# Mutating a nanobody against glutaredoxin

The target is glutaredoxin from Pseudomonadota: MAKVEIYTRQTCGFCVRAKMLLQQKQVEFSEISIDEFPEKRAEMIERSQGRMTVPQIFINDKPIGGCDDLFDLHYDGSLDALLNK

The starting nanobody, numbered sequentially along its chain: AVQLQASGGGFVQPGGSLRLSCAASGFTSKYPPLGWFRQAPGKEREFVSYIILSSGSTYYADSVKGRFTISRDNSKNTVYLQMNSLRAEDTATYYCAKVFLLAPGVILVDDDYWGQGTQVTVSS

Predicted structure:
């Protein structure tokens, strides 16, 4: 099973959309709220090599990017492969 | 800034044709799916059609299938809706929007990217 992590904040429409796609793929994911855990914002920025916005998605520790990046992988058919390994 | 501008509306008789255009700019996404929606007075906005810009794949609401054709010109970042065999029930304000597609026909709308609408009136 792929290790999936998503950094989020409250009242984030793109975070909701990204989570809906992951839920549709029937994958378990860890949600890391940067509102609830402010120290996780610095972790997110470091892991994403400087991206400061939510969501930030990681699959098997690989930085995927944000909501648009996740959906681009879905549209070109490569997301399923990433999630299965 | 992201901008979506629908145009090409007008008055037409039943059975007539119109072609709508949606000019898109400012997107950073590589494959922003774009869709057409419409809203008649006193009714909720309803889905009409979408196109996936990367593949050219299209989807239509049952009420317009066979009469409307969505197409793209990626060189101009423009999406078109060719509306043929127009009926009175097609009267509405038409909007284009960026959408997120979970699956064919399962659409999430990005409220931040609604454009100004264009009025289509079908009346004798």
């Amino acid at each position: 099973m792929a290790k999936v992590e998503i950094y989020t904040r409250q009242t984030c429409g793109f975070c909701v959309r990204a989570k809906m796609l992951l839920q549709q793929k029937q994958v378990e994911f860890s949600e890391i709220s940067i509102d609830e855990f402010p120290e996780k914002r610095a972790e997110m920025i470091e892991r994403s090599q400087g991206r400061m916005t939510v969501p930030q998605i990681f699959i098997n520790d690989k930085p995927i990017g944000g909501c648009d990046d996740l959906f681009d992988l879905h549209y070109d058919g490569s997301l399923d492969a990433l999630l299965n390994k | 800034a992201v901008q979506l501008q629908a145009s090409g509306g007008g008055f037409v008789q039943p059975g007539g044709s119109l072609r709508l255009s949606c000019a898109a700019s400012g997107f950073t996404s590589k494959y922003p799916p774009l869709g057409w929606f419409r809203q008649a007075p006193g009714k909720e906005r309803e889905f009409v059609s979408y196109i996936i810009l990367s593949s050219g794949s299209t989807y239509y609401a049952d009420s317009v299938k066979g009469r409307f054709t969505i197409s793209r010109d990626n060189s101009k970042n423009t999406v078109y809706l060719q509306m043929n065999s127009l009926r009175a029930e097609d009267t509405a304000t038409y909007y284009c929007a960026k959408v997120f597609l979970l699956a064919p026909g399962v659409i999430l709308v990005d409220d931040d990217y609604w454009g100004q609408g264009t009025q289509v009136t079908v009346s004798s």

All structures and effects of mutations here are computed predictions, not measurements.

## 1. I52S

Problem: The starting nanobody is our first template. Its I52, in CDR2, has no steady contact with the target. Is the I52S mutant a better binder?

Solution: No, it is predicted to be far poorer, and it cannot be placed reliably on the target. The contacts do not explain why. We keep the template.

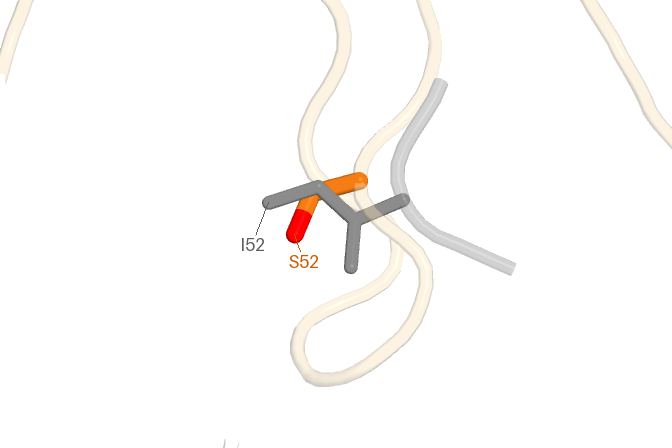
I52S laid onto the template's pose, with the old side chain gray and the new one orange; target residues, blue in other close-ups, are too distant to appear. These views use one predicted model apiece and draw its polar contacts as dashes; the discussion ignores those that don't recur across predictions.

## 2. L108I, V109D

Problem: In CDR3, L108 rests on target R17 and M20, while V109 makes a backbone hydrogen bond to that arginine. Would the L108I, V109D mutant bind less well?

Solution: No, it is predicted to bind better, and it becomes the template. I108 keeps both contacts and adds target F71, while D109 lies against target R17 and forms a salt bridge with it. Charge pairing plausibly helps, though this mutant cannot separate the two mutations.

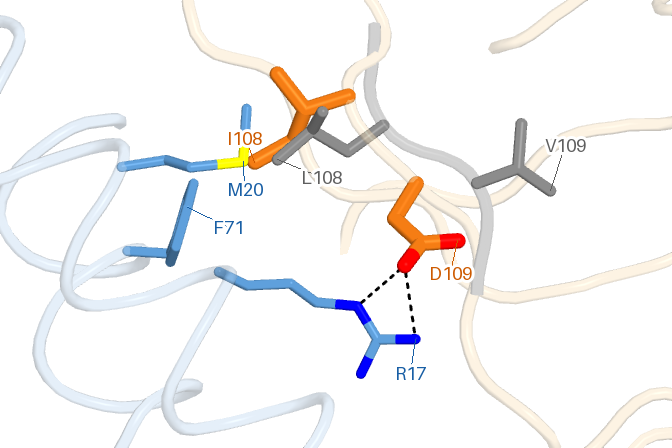
L108I and V109D beside target R17, M20 and F71.

## 3. F100L, L101K

Problem: In CDR3, F100 nestles against target F14, R17, C67 and F71. L101 touches target Y75 and makes a backbone hydrogen bond to it. Do F100L and L101K diminish binding?

Solution: Yes, predicted binding falls sharply, and no reliable pose emerges. Shrinking an aromatic side chain and putting a charge next to it may both spoil hydrophobic packing.

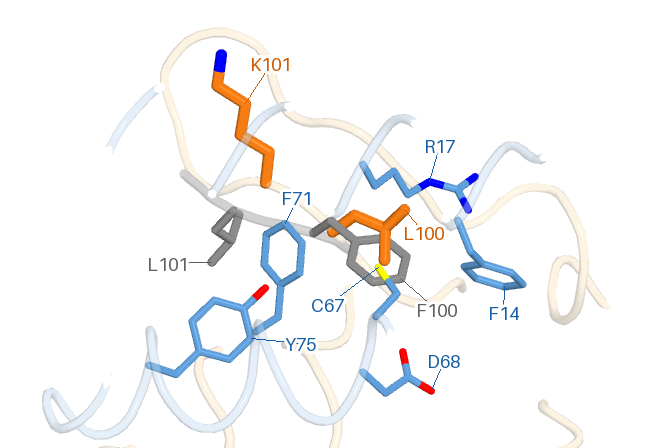
F100L and L101K laid onto the template's pose, near target F14, F71 and Y75.

## 4. L102N

Problem: L102, in CDR3, contacts target M20, L21 and Q24, with a backbone hydrogen bond to H74. Would the nanobody bind better or worse after L102N?

Solution: Far worse, by prediction, with no convincing bound arrangement. Polar asparagine probably suits the target's methionine and leucine poorly.

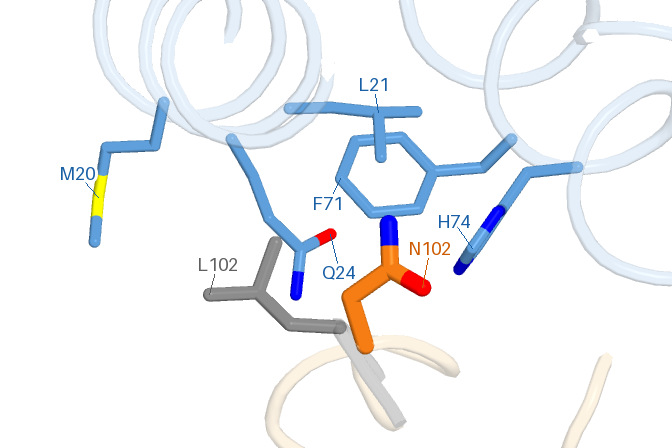
L102N laid onto the template's pose, near target M20, L21, Q24 and H74.

## 5. L101F, L102W

Problem: Binder L101 leans on target Y75, and binder L102 on target M20, L21 and Q24. Would we regret ordering L101F with L102W?

Solution: Probably, since computed binding is much worse and the pose is uncertain. Both side chains remain hydrophobic, so their size or shape may be the trouble.

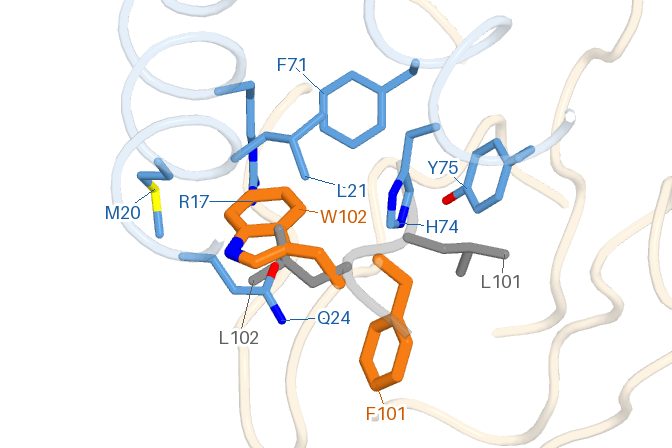
L101F and L102W with target M20, L21, Q24 and Y75.

## 6. S29N, L101F, L102P, D111Q

Problem: S29, in CDR1, hydrogen-bonds to target D72. In CDR3, L101 and L102 make backbone hydrogen bonds to target Y75 and H74 respectively, while D111 has no steady partner. Do S29N, L101F, L102P and D111Q make a better binder?

Solution: No, the prediction is a far poorer one, without a settled pose. Proline lacks an amide hydrogen and restricts the backbone, so it could disturb the loop, but any of the four mutations may contribute.

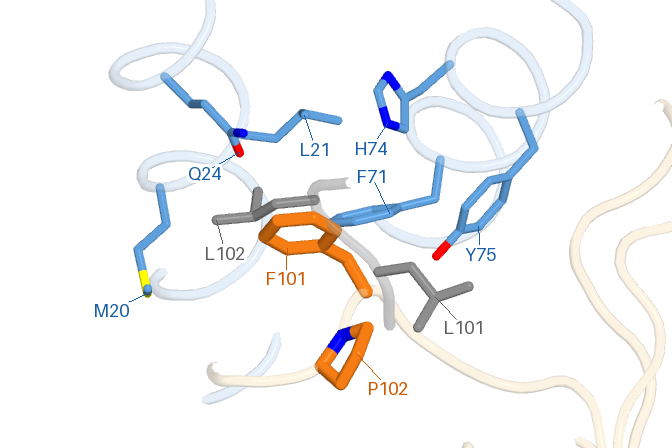
L101F and L102P with target M20, L21, H74 and Y75.

## 7. P33V

Problem: P33, in CDR1, sits against target Y75. Would the P33V mutant bind less well than the template?

Solution: No, it is expected to bind far better, and we carry it forward. V33 still touches target Y75. Binder K30 and Y31 now contact target D72, with Y31 adding a backbone hydrogen bond, although binder D109 loses its hold on target R17. Removing proline may free CDR1 to settle against the target's helix.

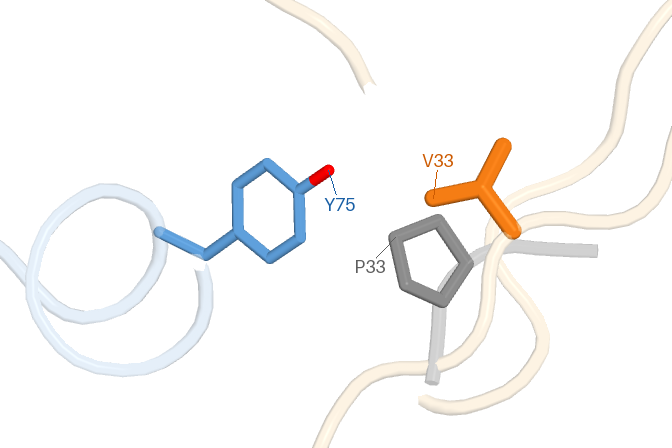
P33V beside target Y75.

## 8. P32I, I52S, D110F, D111Y

Problem: D110, in CDR3, forms a salt bridge with target R17. Binder P32, I52 and D111, one in each CDR, lack steady contacts. Is binding diminished by P32I, I52S, D110F and D111Y?

Solution: No, predicted binding is enhanced, and all four enter the template. F110 rests on target G13 and V16, Y111 grazes target R17, and I32 and S52 have no steady partners. Binder L101 gains a backbone hydrogen bond to target H74, while K30 and L102 lose packing against target D72 and F71 respectively.

The new nonpolar contacts may help, but no single mutation earns the credit. Notice that I52S, so costly alone in the starting design, is tolerated in this setting.

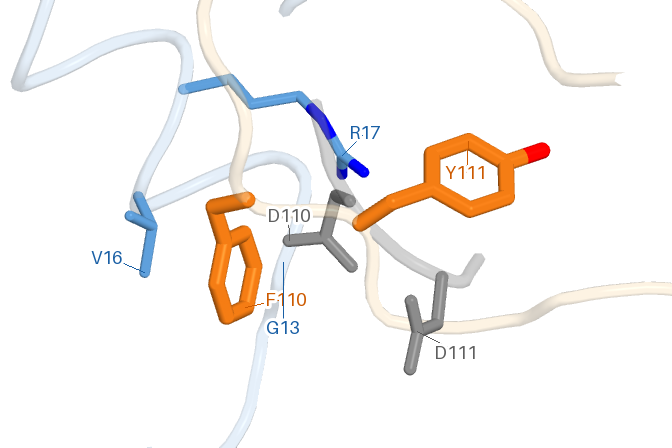
D110F and D111Y near target G13, V16 and R17, with the old binder laid onto the new pose.

## 9. F100V

Problem: The ring of binder F100 still meets target F14, R17, C67 and F71. Is binding better or worse after F100V?

Solution: Much worse, as modelled. Of those four partners, V100 reaches only F71, and binder K30 and Y31 lose their backbone hydrogen bonds to target D72. Valine is hydrophobic but apparently too small to span this patch.

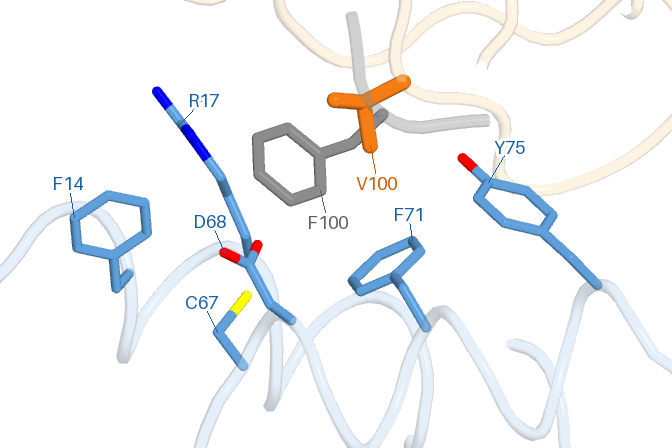
F100V with target F14, R17, C67 and F71.

## 10. Y31N, G105D, I107P, I108L

Problem: Y31, in CDR1, lies across target D72, Y75 and D76. In CDR3, I108 touches target R17, M20 and F71, while G105 and I107 have no steady contacts. Would we regret ordering Y31N, G105D, I107P and I108L together?

Solution: Probably, as predicted binding drops steeply. N31 keeps the backbone hydrogen bond to target D72, touches Y75 and hydrogen-bonds to D76, but no longer packs against D72. L108 keeps the same partners, and binder K30 gains a salt bridge to target D76. The lost ring or an altered CDR3 shape could be responsible.

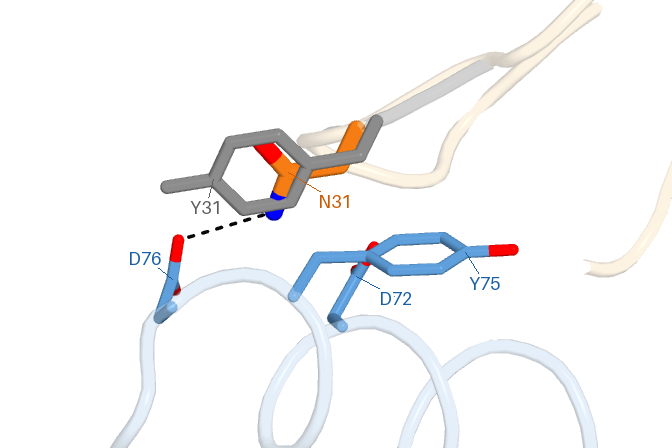
Y31N beside target D72, Y75 and D76.

## 11. Y31S, V33T, F100S, L102H

Problem: Binder Y31 covers target D72, Y75 and D76, and V33 just brushes that tyrosine. Binder F100 occupies the patch around target F14 and F71, while L102 meets target L21 and Q24. Is the Y31S, V33T, F100S, L102H mutant a better binder?

Solution: No, it is predicted to be far poorer and has no dependable pose. Together these mutations remove much of the binder's nonpolar contact surface, which is the likely cause.

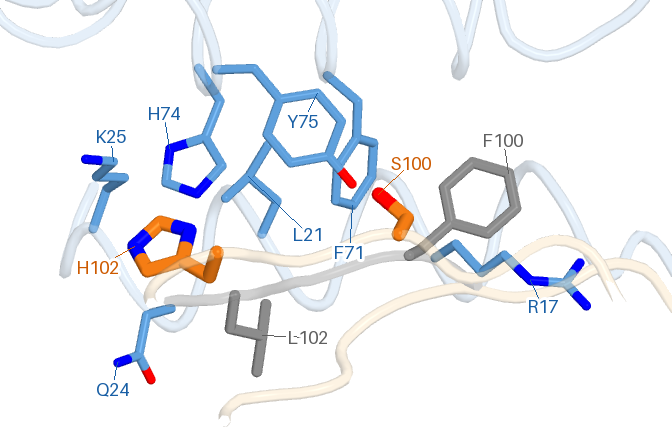
F100S and L102H laid onto the template's pose, near target R17, L21, Q24 and F71.

## 12. S55D

Problem: S55, in CDR2, has no lasting contact with the target. Would the S55D mutant bind less well?

Solution: No, it is expected to bind about as well. D55 also finds no partner, so its charge presumably matters little. The template keeps serine.

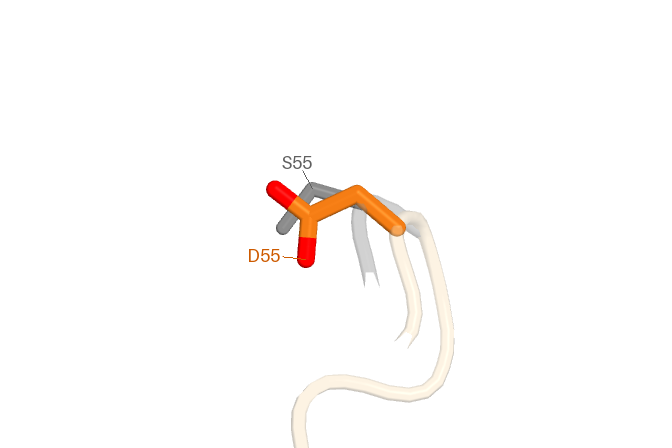
S55D, with no target residue near enough to draw.

## 13. F100I, L101F, L102V, Y111D

Problem: In CDR3, F100 contacts the target's F14 and F71 patch, L101 its Y75, and L102 its L21 and Q24, while Y111 skims its R17. Do F100I, L101F, L102V and Y111D diminish binding?

Solution: Yes, computed binding is greatly diminished, and the placement is uncertain. Binder positions 100 to 102 stay hydrophobic, suggesting that shape matters too, though the new charge at 111 may share the blame.

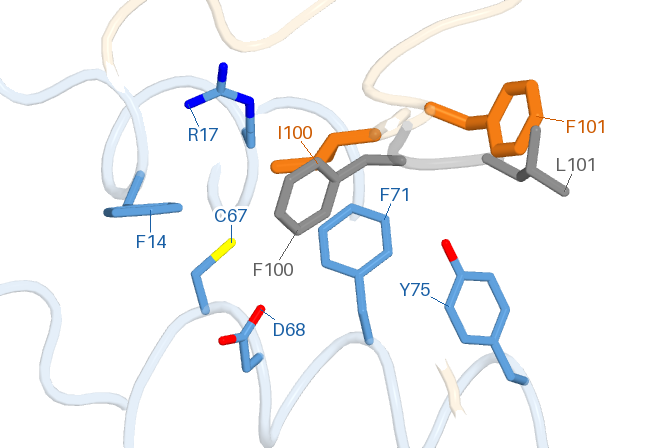
F100I and L101F laid onto the template's pose, near target F14, F71 and Y75.

## 14. K30R, Y31R

Problem: In CDR1, K30 and Y31 make backbone hydrogen bonds to target D72, and Y31 also rests on target D72, Y75 and D76. Would binding be better or worse after K30R and Y31R?

Solution: Far worse, according to the prediction. Both arginines form salt bridges with target D76, and R31 keeps the tyrosine's packing partners, but both backbone bonds disappear. The new charge pairs seemingly cannot replace the loop's earlier fit.

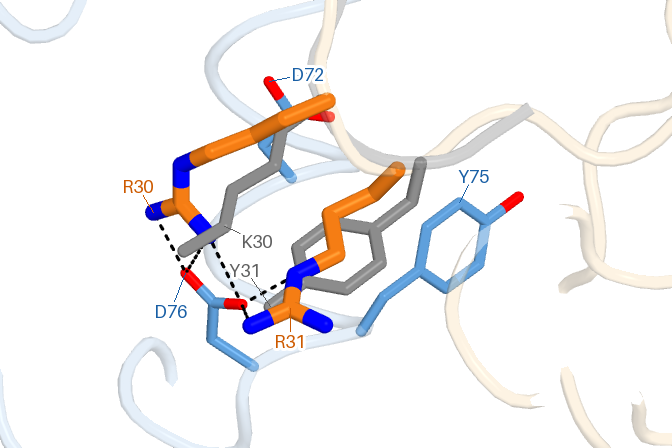
K30R and Y31R beside target D72, Y75 and D76.

## 15. S29K, Y31N, I108W, F110E

Problem: In CDR1, S29 touches target D68, and Y31 spans target D72, Y75 and D76. In CDR3, I108 meets target R17, M20 and F71, and F110 meets target G13 and V16. Would we regret ordering S29K, Y31N, I108W and F110E together?

Solution: Probably, because modelled binding is much weaker, with no clear pose. Crowding at binder position 108, an acid against a nonpolar surface and the lost tyrosine are all possible causes.

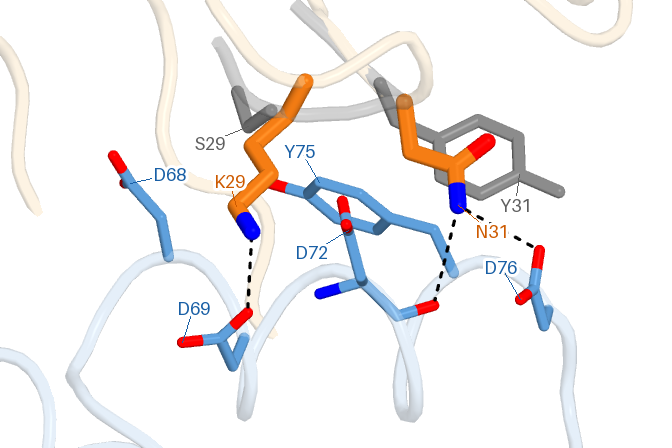
S29K and Y31N with target D68, D72, Y75 and D76.

## 16. S29M, D112S

Problem: Binder S29 contacts target D68, and D112, in CDR3, forms a salt bridge with target R17. Do S29M and D112S give a better binder?

Solution: No, a poorer one is predicted. M29 still touches target D68, whereas S112 has no steady partner. The lost salt bridge is a plausible cause, although neither mutation is tested alone.

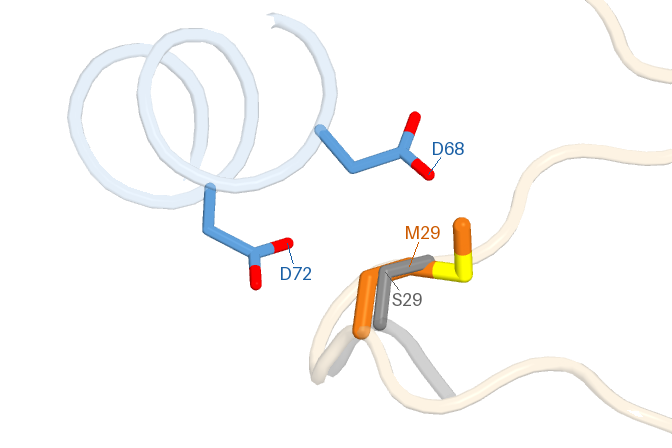
S29M beside target D68 and D72.

## 17. I108L

Problem: I108, in CDR3, lies against target R17, M20 and F71. Would I108L, which restores the starting residue, make the nanobody bind less well?

Solution: No, it is predicted to bind better, and it becomes the template. L108 keeps target F71 but trades R17 and M20 for L21 and Q24. Leucine branches farther from the backbone, which may suit this version of the loop. The loss in mutant 10 therefore probably involves its other mutations.

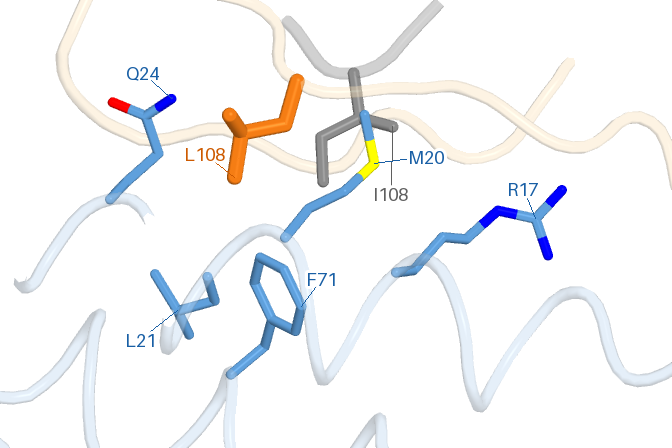
I108L with target R17, M20, L21, Q24 and F71.

## What this target wants

The best design overall is mutant 17: AVQLQASGGGFVQPGGSLRLSCAASGFTSKYIVLGWFRQAPGKEREFVSYISLSSGSTYYADSVKGRFTISRDNSKNTVYLQMNSLRAEDTATYYCAKVFLLAPGVILDFYDYWGQGTQVTVSS

It carries P32I, P33V, I52S, V109D, D110F and D111Y, and is predicted to bind far better than the starting nanobody, with a confidently modelled interface.

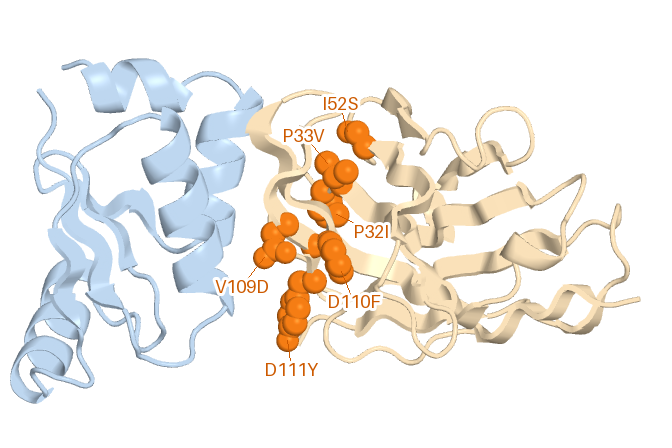
The final complex, with the target pale blue, the binder pale orange and side chains that differ from the start as orange spheres.

The predictions favor a hydrophobic CDR3 fitted to the target's helices. Binder position 100 prefers phenylalanine, which spans target F14, R17, C67 and F71. Leucines at 101, 102 and 108 together cover target L21, Q24, F71 and Y75, and the first two add backbone hydrogen bonds around target H74 and Y75. Single mutations support the choices at 100, 102 and 108, while 101 changes only alongside other positions.

Around this core, the predictions favor an acid near target R17, supplied in the best design by D109, and the aromatic Y111 and Y113 against target F14. Binder K98 pairs with target D68. In CDR1, they favor valine over proline at 33, tyrosine at 31, and backbone hydrogen bonds from 30 and 31 to target D72.

They argue against shrinking binder F100, making L102 polar, or putting arginines at 30 and 31 just because the facing surface is acidic. Bulky aromatics at 101, 102 and 108 also fare badly, though they appear only in combinations.